The target is the bacterial protein uL24, a component of the large ribosomal subunit.

Target sequence: MALRIRTDDEVLVITGKDKGKTGKVLRVEADRDRVYVAGINIRTKHVKPVPGSSEPGGIVKEEAPVHVSNVALVDPKDGKPTRIRSEVRDGKKVRIAVRSGEVI

The binder is a nanobody (VHH), starting from: QVQLVESGGGLVQAGGSLRLSCAASGFTFSIAGNAWYRQAPGKEREWVAAILISTGSTKYADSVKGRFTISRDNAKNTVYLQMNSLKPEDTAVYYCYVYAGSEYWGQGTQVTVSA

Folding the sequences together gives this model.
Amino acid sequence: MALRIRTDDEVLVITGKDKGKTGKVLRVEADRDRVYVAGINIRTKHVKPVPGSSEPGGIVKEEAPVHVSNVALVDPKDGKPTRIRSEVRDGKKVRIAVRSGEVI
Amino acid sequence: QVQLVESGGGLVQAGGSLRLSCAASGFTFSIAGNAWYRQAPGKEREWVAAILISTGSTKYADSVKGRFTISRDNAKNTVYLQMNSLKPEDTAVYYCYVYAGSEYWGQGTQVTVSA
Repeated sequence: MALRIRTDDEVLVITGKDKGKTGKVLRVEADRDRVYVAGINIRTKHVKPVPGSSEPGGIVKEEAPVHVSNVALVDPKDGKPTRIRSEVRDGKKVRIAVRSGEVI
Repeated sequence: QVQLVESGGGLVQAGGSLRLSCAASGFTFSIAGNAWYRQAPGKEREWVAAILISTGSTKYADSVKGRFTISRDNAKNTVYLQMNSLKPEDTAVYYCYVYAGSEYWGQGTQVTVSA
């Protein structure tokens, strides 16, 4: 059973324009199989002023989501990409890097 | 061009301390993690410690827990291994390891702990 990627995981981008980059997971959209990863898939966005708001618009850069299939969890033993499995330790589910056996 | 430059090894008496450094440069992929391995004469290379770059998560081999501390200065792309309470059993060549799209190894630095 593969566990979902969680906020604060370290992931490696395995395909696309950001291939080879790593980052910390900022947010997970579990219902759409997407994640936001720090420094990954950065988009420049024009933000218009909201009618009735005193806040000005402008240009911002922010992470756009990437599909979970485009990233791999990173093995804590050496930083290589890994699959994960669940295991029960001390009565609690933990995520295990399949490559190394280390707890993520 | 890719470089890993290790330093900080040497001869120390048991109970002493050393700090190893490994500076990394020239990588086109991000460095996801840094690790230290060691190899004593006549033995296989063994994993010692690792740190993940984005999260700062650390792991240690049981034989060094509580005595060794891995840390990283991300601005300098440099990883450190602070080795305290050294024992003769810690005598080995210590190797810096980086994964950044491929595996990269340093040339090693000798640590010798005398009784």

Numbering runs sequentially along each chain, not by an antibody scheme. The site on uL24 combines strand residues, including Glu10, Gly20 to Lys24 and Val74, with loop residues Asp75 to Pro81 and Glu102 to Ile104. All structures and binding effects here come from computation, not measurement. Each candidate is made from the baseline, the best design so far, and compared with it.

## Candidate 1: Y99A

Q: I only have budget for edits predicted to improve binding. Does Y99A, in CDR3, qualify?

A: It doesn't; predicted binding falls sharply. The binder's Tyr99 lies against target Gly79, Lys80 and Pro81, and with alanine no reliable pose emerges. A methyl group probably cannot replace the ring's broad cover of this loop. Tyrosine stays.

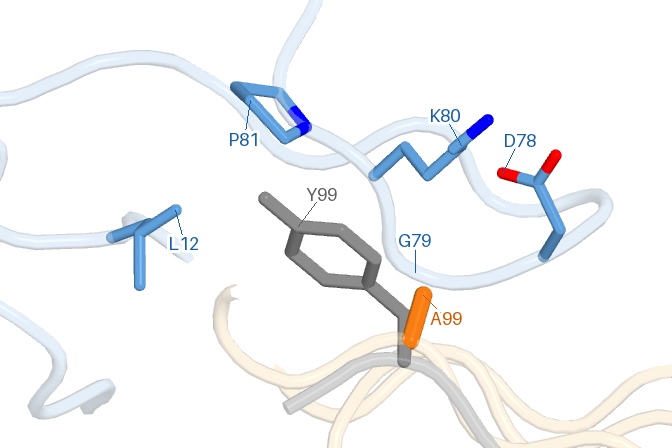
Y99A overlaid on the baseline pose, with the old side chain gray, the new one orange, and target residues including Gly79, Lys80 and Pro81 blue. Each close-up shows one of several predicted models, with close polar atoms joined by dashes; the text counts only contacts that most of the models share.

## Candidate 2: A32N

Q: Does A32N, in CDR1, weaken predicted binding?

A: No, it is predicted to strengthen it. The binder's Ala32 touches target Thr22 and Gly79, while asparagine keeps only Thr22. Elsewhere, binder Ser54 gains hydrogen bonds to the target backbone at Thr22 and Gly23, although it and binder Ser30 lose some packing. The benefit may come from a small resettling along the strand. A32N joins the baseline.

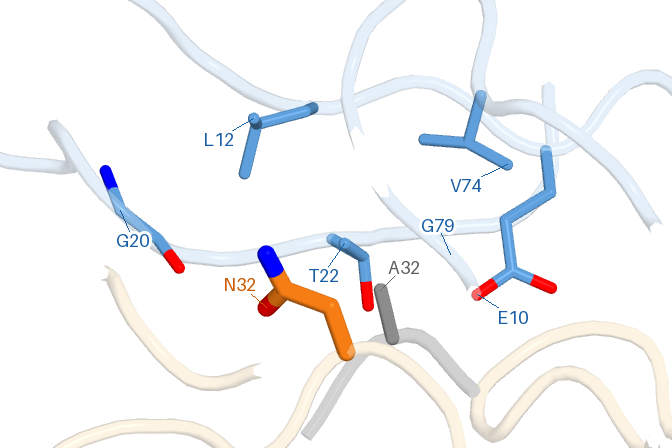
A32N with target Gly20, Thr22 and Gly79.

## Candidate 3: L52A

Q: Does L52A, in CDR2, undermine what the baseline does well in the model?

A: Yes, predicted binding is far weaker. The binder's Leu52 rests against target Glu10, Val74 and Pro76, whereas alanine only grazes Glu10. Binder Ser54 also loses its hydrogen bond to the backbone of target Thr22. Leucine seems to supply the nonpolar bulk that bridges strand and loop, and it is retained.

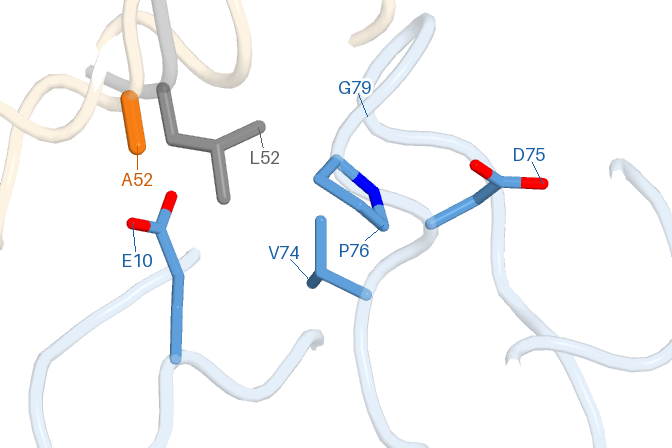
L52A with target Glu10, Val74 and Pro76.

## Candidate 4: T55S

Q: If I can only afford predicted gains, does T55S in CDR2 qualify?

A: It doesn't; computed binding goes down. Serine preserves binder Thr55's hydrogen bonds to target Glu10 but loses the packing against Glu10 and Lys24. Binder Ser54 also loses its bond to the backbone of target Gly23. Threonine's methyl group apparently matters alongside its hydroxyl, and the edit is dropped.

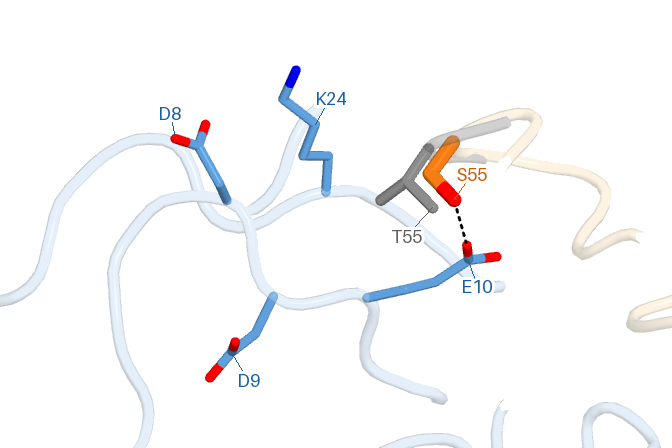
T55S with target Glu10 and Lys24.

## Candidate 5: L52F

Q: Is L52F expected to weaken binding?

A: Yes, severely. Where the binder's leucine fits against target Glu10, Val74 and Pro76, phenylalanine leaves the nanobody without a dependable placement. Both are hydrophobic, so the larger, rigid ring is the likely difficulty. The baseline stands.

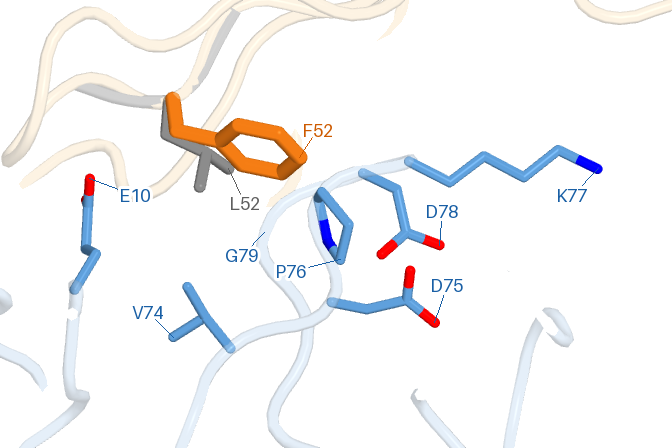
L52F overlaid on the baseline pose, with target Glu10, Val74 and Pro76.

## Candidate 6: L52Y

Q: Does L52Y undermine the baseline's predicted hold on the target?

A: Yes, modelled binding is much worse. Tyrosine offers a hydroxyl that could in principle bond to target Glu10, but no trustworthy pose results. Taken with alanine and phenylalanine, this suggests that the space beside target Val74 and Pro76 suits leucine's size and shape. Leucine remains.

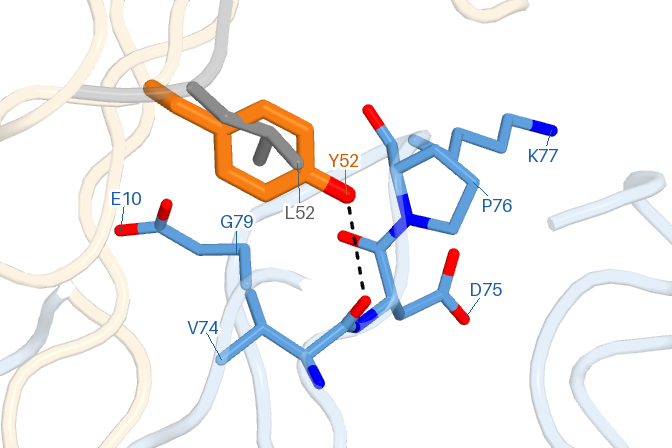
L52Y with target Glu10, Val74 and Pro76.

## Candidate 7: A35L

Q: Does A35L, in CDR1, earn a place in a budget reserved for predicted improvements?

A: It doesn't; predicted binding drops steeply. The binder's Ala35 only brushes target Lys77, and the leucine version cannot be placed with confidence. Light contact need not mean spare room: leucine may crowd the interface or the nanobody itself. Alanine is kept.

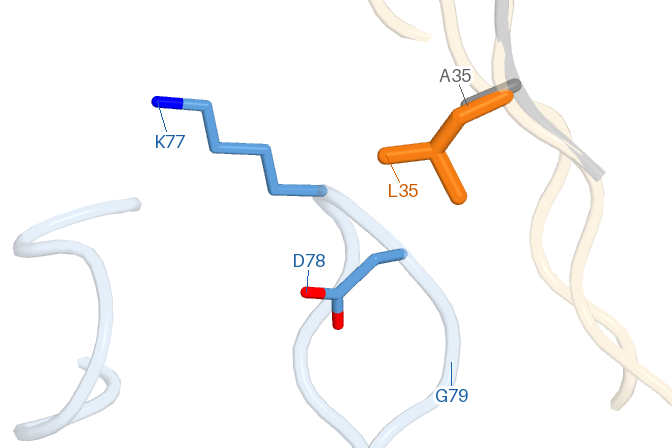
A35L overlaid on the baseline pose, with target Lys77, Asp78 and Gly79.

## Candidate 8: G33A

Q: Does G33A, in CDR1, weaken computed binding?

A: No, computed binding strengthens. Like glycine, alanine makes only glancing contact with target Asp78 and Gly79. However, binder Tyr97 gains a hydrogen bond to the backbone of Asp78, even as binder Glu103 comes near that residue's like charge. Alanine restricts backbone motion and may steady the binding surface. G33A is carried forward.

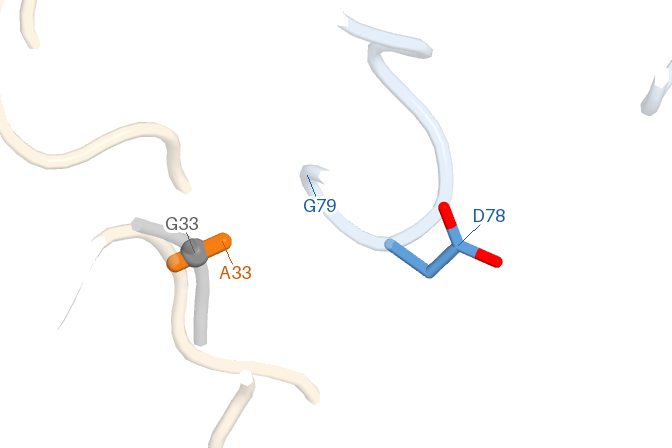
G33A with target Asp78 and Gly79.

## Candidate 9: K59R

Q: Does K59R, in CDR2, undermine what the baseline achieves in the model?

A: No, predicted binding keeps pace. Arginine retains lysine's contact with target Pro76 and its hydrogen bond to the backbone of target Val103, adding a salt bridge to target Glu102. The cost of drawing charges out of water may offset that addition. The baseline keeps lysine.

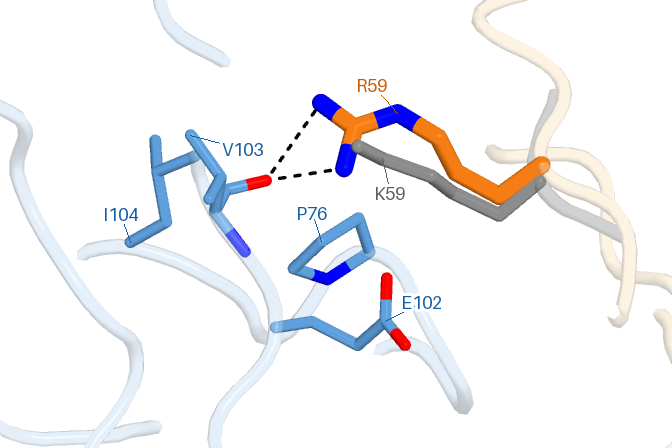
K59R with target Pro76, Glu102 and Val103.

## Candidate 10: S30P, S54A, K59R, E103S

Q: My budget covers only predicted gains. Do S30P, S54A, K59R and E103S together qualify?

A: They do; predicted binding goes up. In CDR1, Pro30 skims target Gly20 and Lys21 as serine does, while binder Asn32 gains a hydrogen bond to target Thr22. In CDR2, Ala54 gives up serine's hydrogen bonds to target Thr22 and Gly23 but keeps its packing and its backbone bond to target Glu10. Binder Arg59 again pairs with target Glu102.

In CDR3, Ser103 trades glutamate's salt bridge and packing with target Lys80 for a hydrogen bond, and removes a negative charge near target Asp78. Relief of repulsion may help, but no single edit can take the credit. All four enter the baseline.

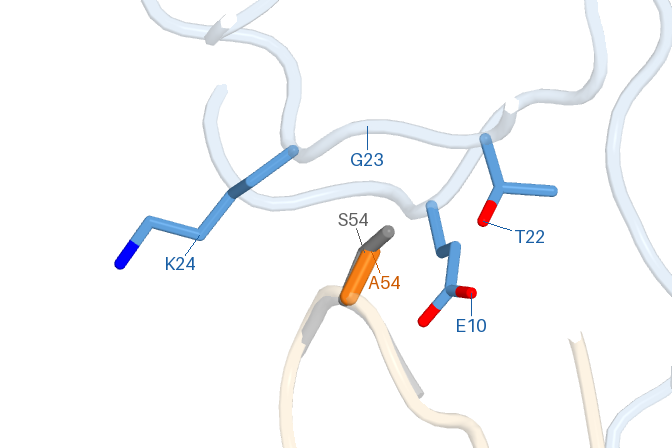
S54A with target Glu10, Thr22, Gly23 and Lys24.

## Candidate 11: P30R, A35K, A54M, Y99F

Q: Do P30R, A35K, A54M and Y99F together weaken predicted binding?

A: Yes, the predicted loss is large, and no credible pose remains. Long side chains replace compact ones at binder position 30 near target Lys21, 35 near Lys77, and 54 against Glu10, Thr22 and Gly23. The binder's ring over target Gly79 to Pro81 also loses its hydroxyl. Crowding and repulsion from the lysines are plausible, but the effects cannot be separated. None of these edits is kept.

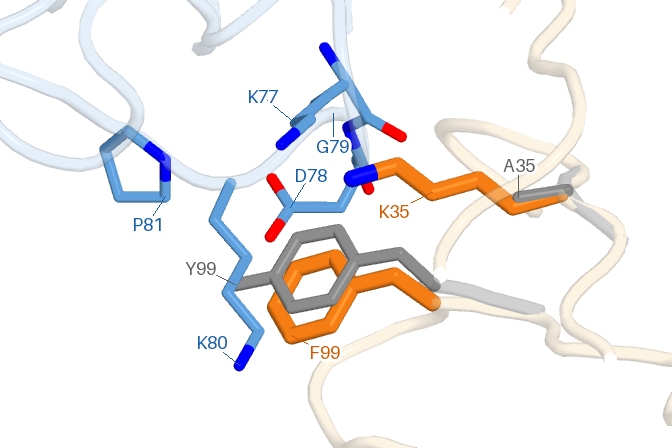
Y99F and A35K overlaid on the baseline pose, with target Lys77 to Pro81.

## Candidate 12: I53V

Q: Does I53V, in CDR2, erode the baseline's modelled binding?

A: No, the prediction holds level. Isoleucine and valine both scarcely reach target Glu10, so trimming this branched side chain probably removes little from the interface. The baseline is unchanged.

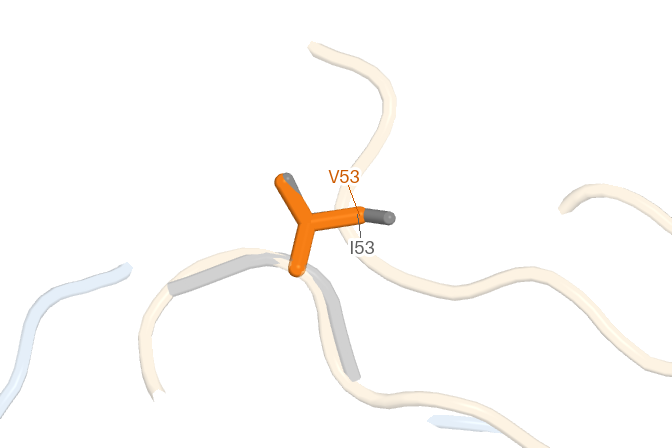
I53V, with no target residue close enough to draw.

## Candidate 13: A35P

Q: With funds only for predicted improvements, should I choose A35P?

A: No; expected binding goes down. Proline presses against target Asp78, in place of alanine's faint touch on Lys77, and binder Ala33 now rests on Asp78 too. Yet binder Asn32 loses its hydrogen bonds to target Gly20 and Thr22, and binder Tyr97 loses its bond to Asp78. Proline's constrained backbone may shift these partners out of line. Alanine stays.

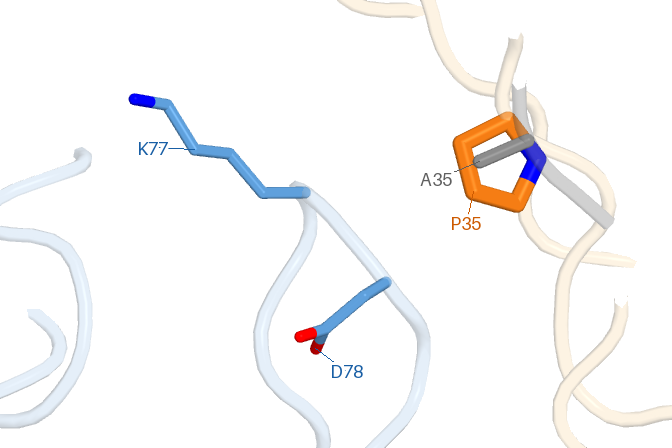
A35P with target Lys77 and Asp78.

## Candidate 14: R59I

Q: Does R59I weaken binding in the model?

A: Yes, modelled binding is far weaker. Isoleucine touches target Pro76 and Glu102 but cannot make arginine's salt bridge to Glu102 or its hydrogen bond to the Val103 backbone. Binder Asn32 and Tyr97 lose their hydrogen bonds to the target too, though binder Pro30 gains contact with target Gly20. Since lysine and arginine fare alike, a long, positive hydrogen-bond donor seems to be what counts. Arginine remains.

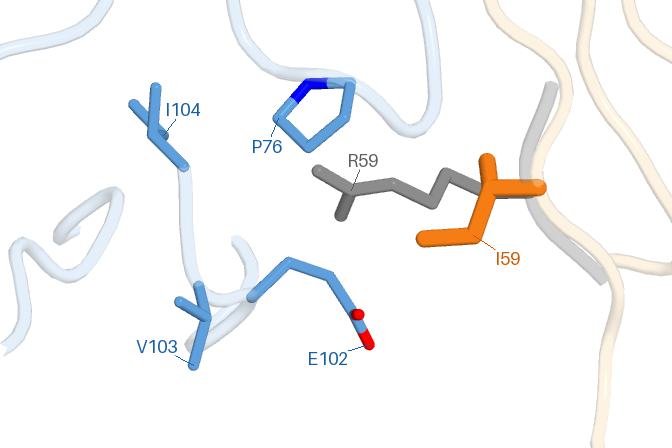
R59I with target Pro76, Glu102 and Val103.

## Candidate 15: N32D

Q: Does N32D undermine the baseline's predicted fit?

A: Yes, predicted binding suffers greatly. The binder's Asn32 hydrogen-bonds to target Thr22 and the Gly20 backbone, while aspartate yields no reliable complex. Aspartate has a similar shape, but it cannot donate a side-chain hydrogen bond. Because alanine is tolerated here, the new negative charge is the likelier problem. Asparagine is retained.

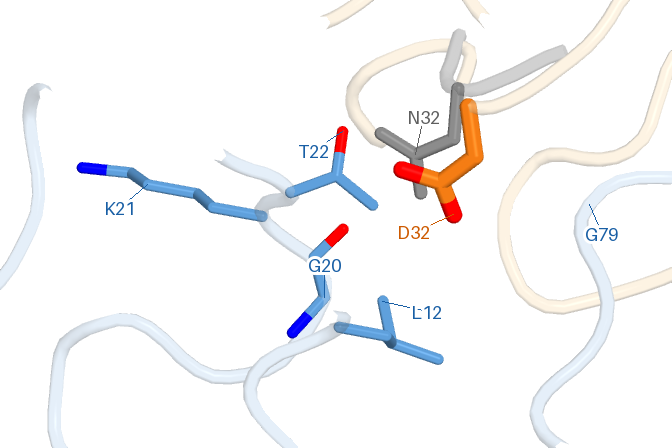
N32D overlaid on the baseline pose, with target Gly20, Lys21 and Thr22.

## Candidate 16: A54H

Q: I can pay only for a predicted gain. Does A54H qualify?

A: It doesn't; computed binding declines. Histidine keeps alanine's contacts with target Glu10, Thr22 and Gly23 and adds hydrogen bonds to Thr22. However, binder Arg59 loses its salt bridge to target Glu102, and binder Tyr97 its hydrogen bond to target Asp78. Accommodating the ring may tilt the nanobody away from those partners. Alanine stays.

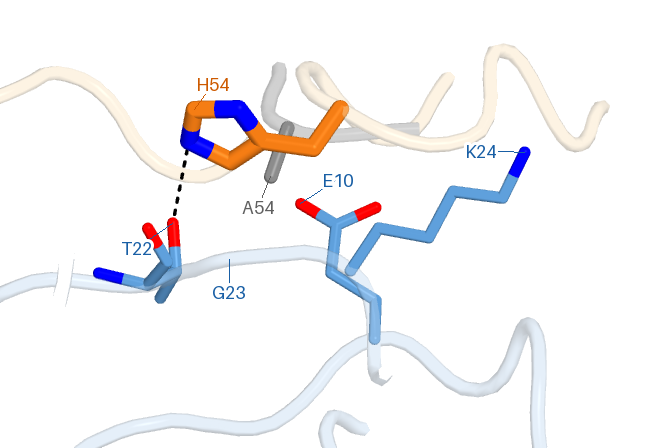
A54H with target Glu10, Thr22, Gly23 and Lys24.

## What the predictions favor

Candidate 10 is the best design overall, with far better predicted binding than the start. It carries S30P, A32N, G33A, S54A, K59R and E103S.

Final sequence: QVQLVESGGGLVQAGGSLRLSCAASGFTFPINANAWYRQAPGKEREWVAAILIATGSTRYADSVKGRFTISRDNAKNTVYLQMNSLKPEDTAVYYCYVYAGSSYWGQGTQVTVSA

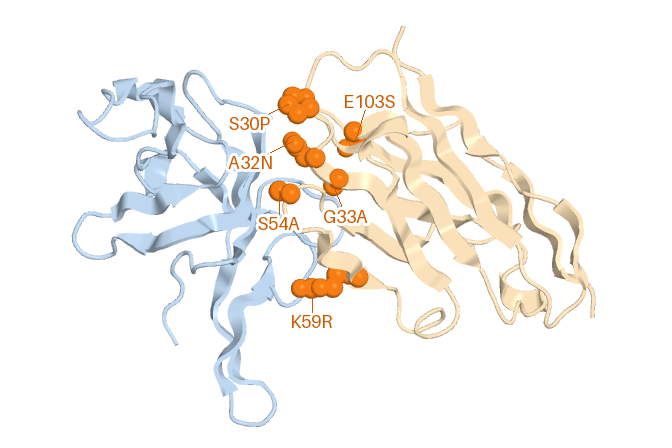
The final complex, with the target pale blue, the binder pale orange and side chains that differ from the start as orange spheres.

Along the target's strands, the predictions favor a neutral amide at binder position 32 facing Gly20 and Thr22, leucine at 52 between Glu10, Val74 and Pro76, and threonine at 55 to both bond with and lean on Glu10. Compact alanine suits position 54, whose backbone bonds to target Glu10.

Against the target's loops, they favor tyrosine at binder position 99 over Gly79 to Pro81, arginine or lysine at 59 reaching the Val103 backbone, and alanine at 33 and 35. Binder Trp47 and Ala50 meet target Lys77, and binder Tyr97 meets Asp78, though no candidate tests these positions. Neutral serine at binder position 103 has support only as part of a combination.

The predictions argue against alanine at binder positions 52 and 99, aromatic rings at 52, histidine at 54, bulk or proline at 35, negative charge at 32 and a nonpolar replacement at 59. They also favor judging each new contact by what happens across the rest of the interface.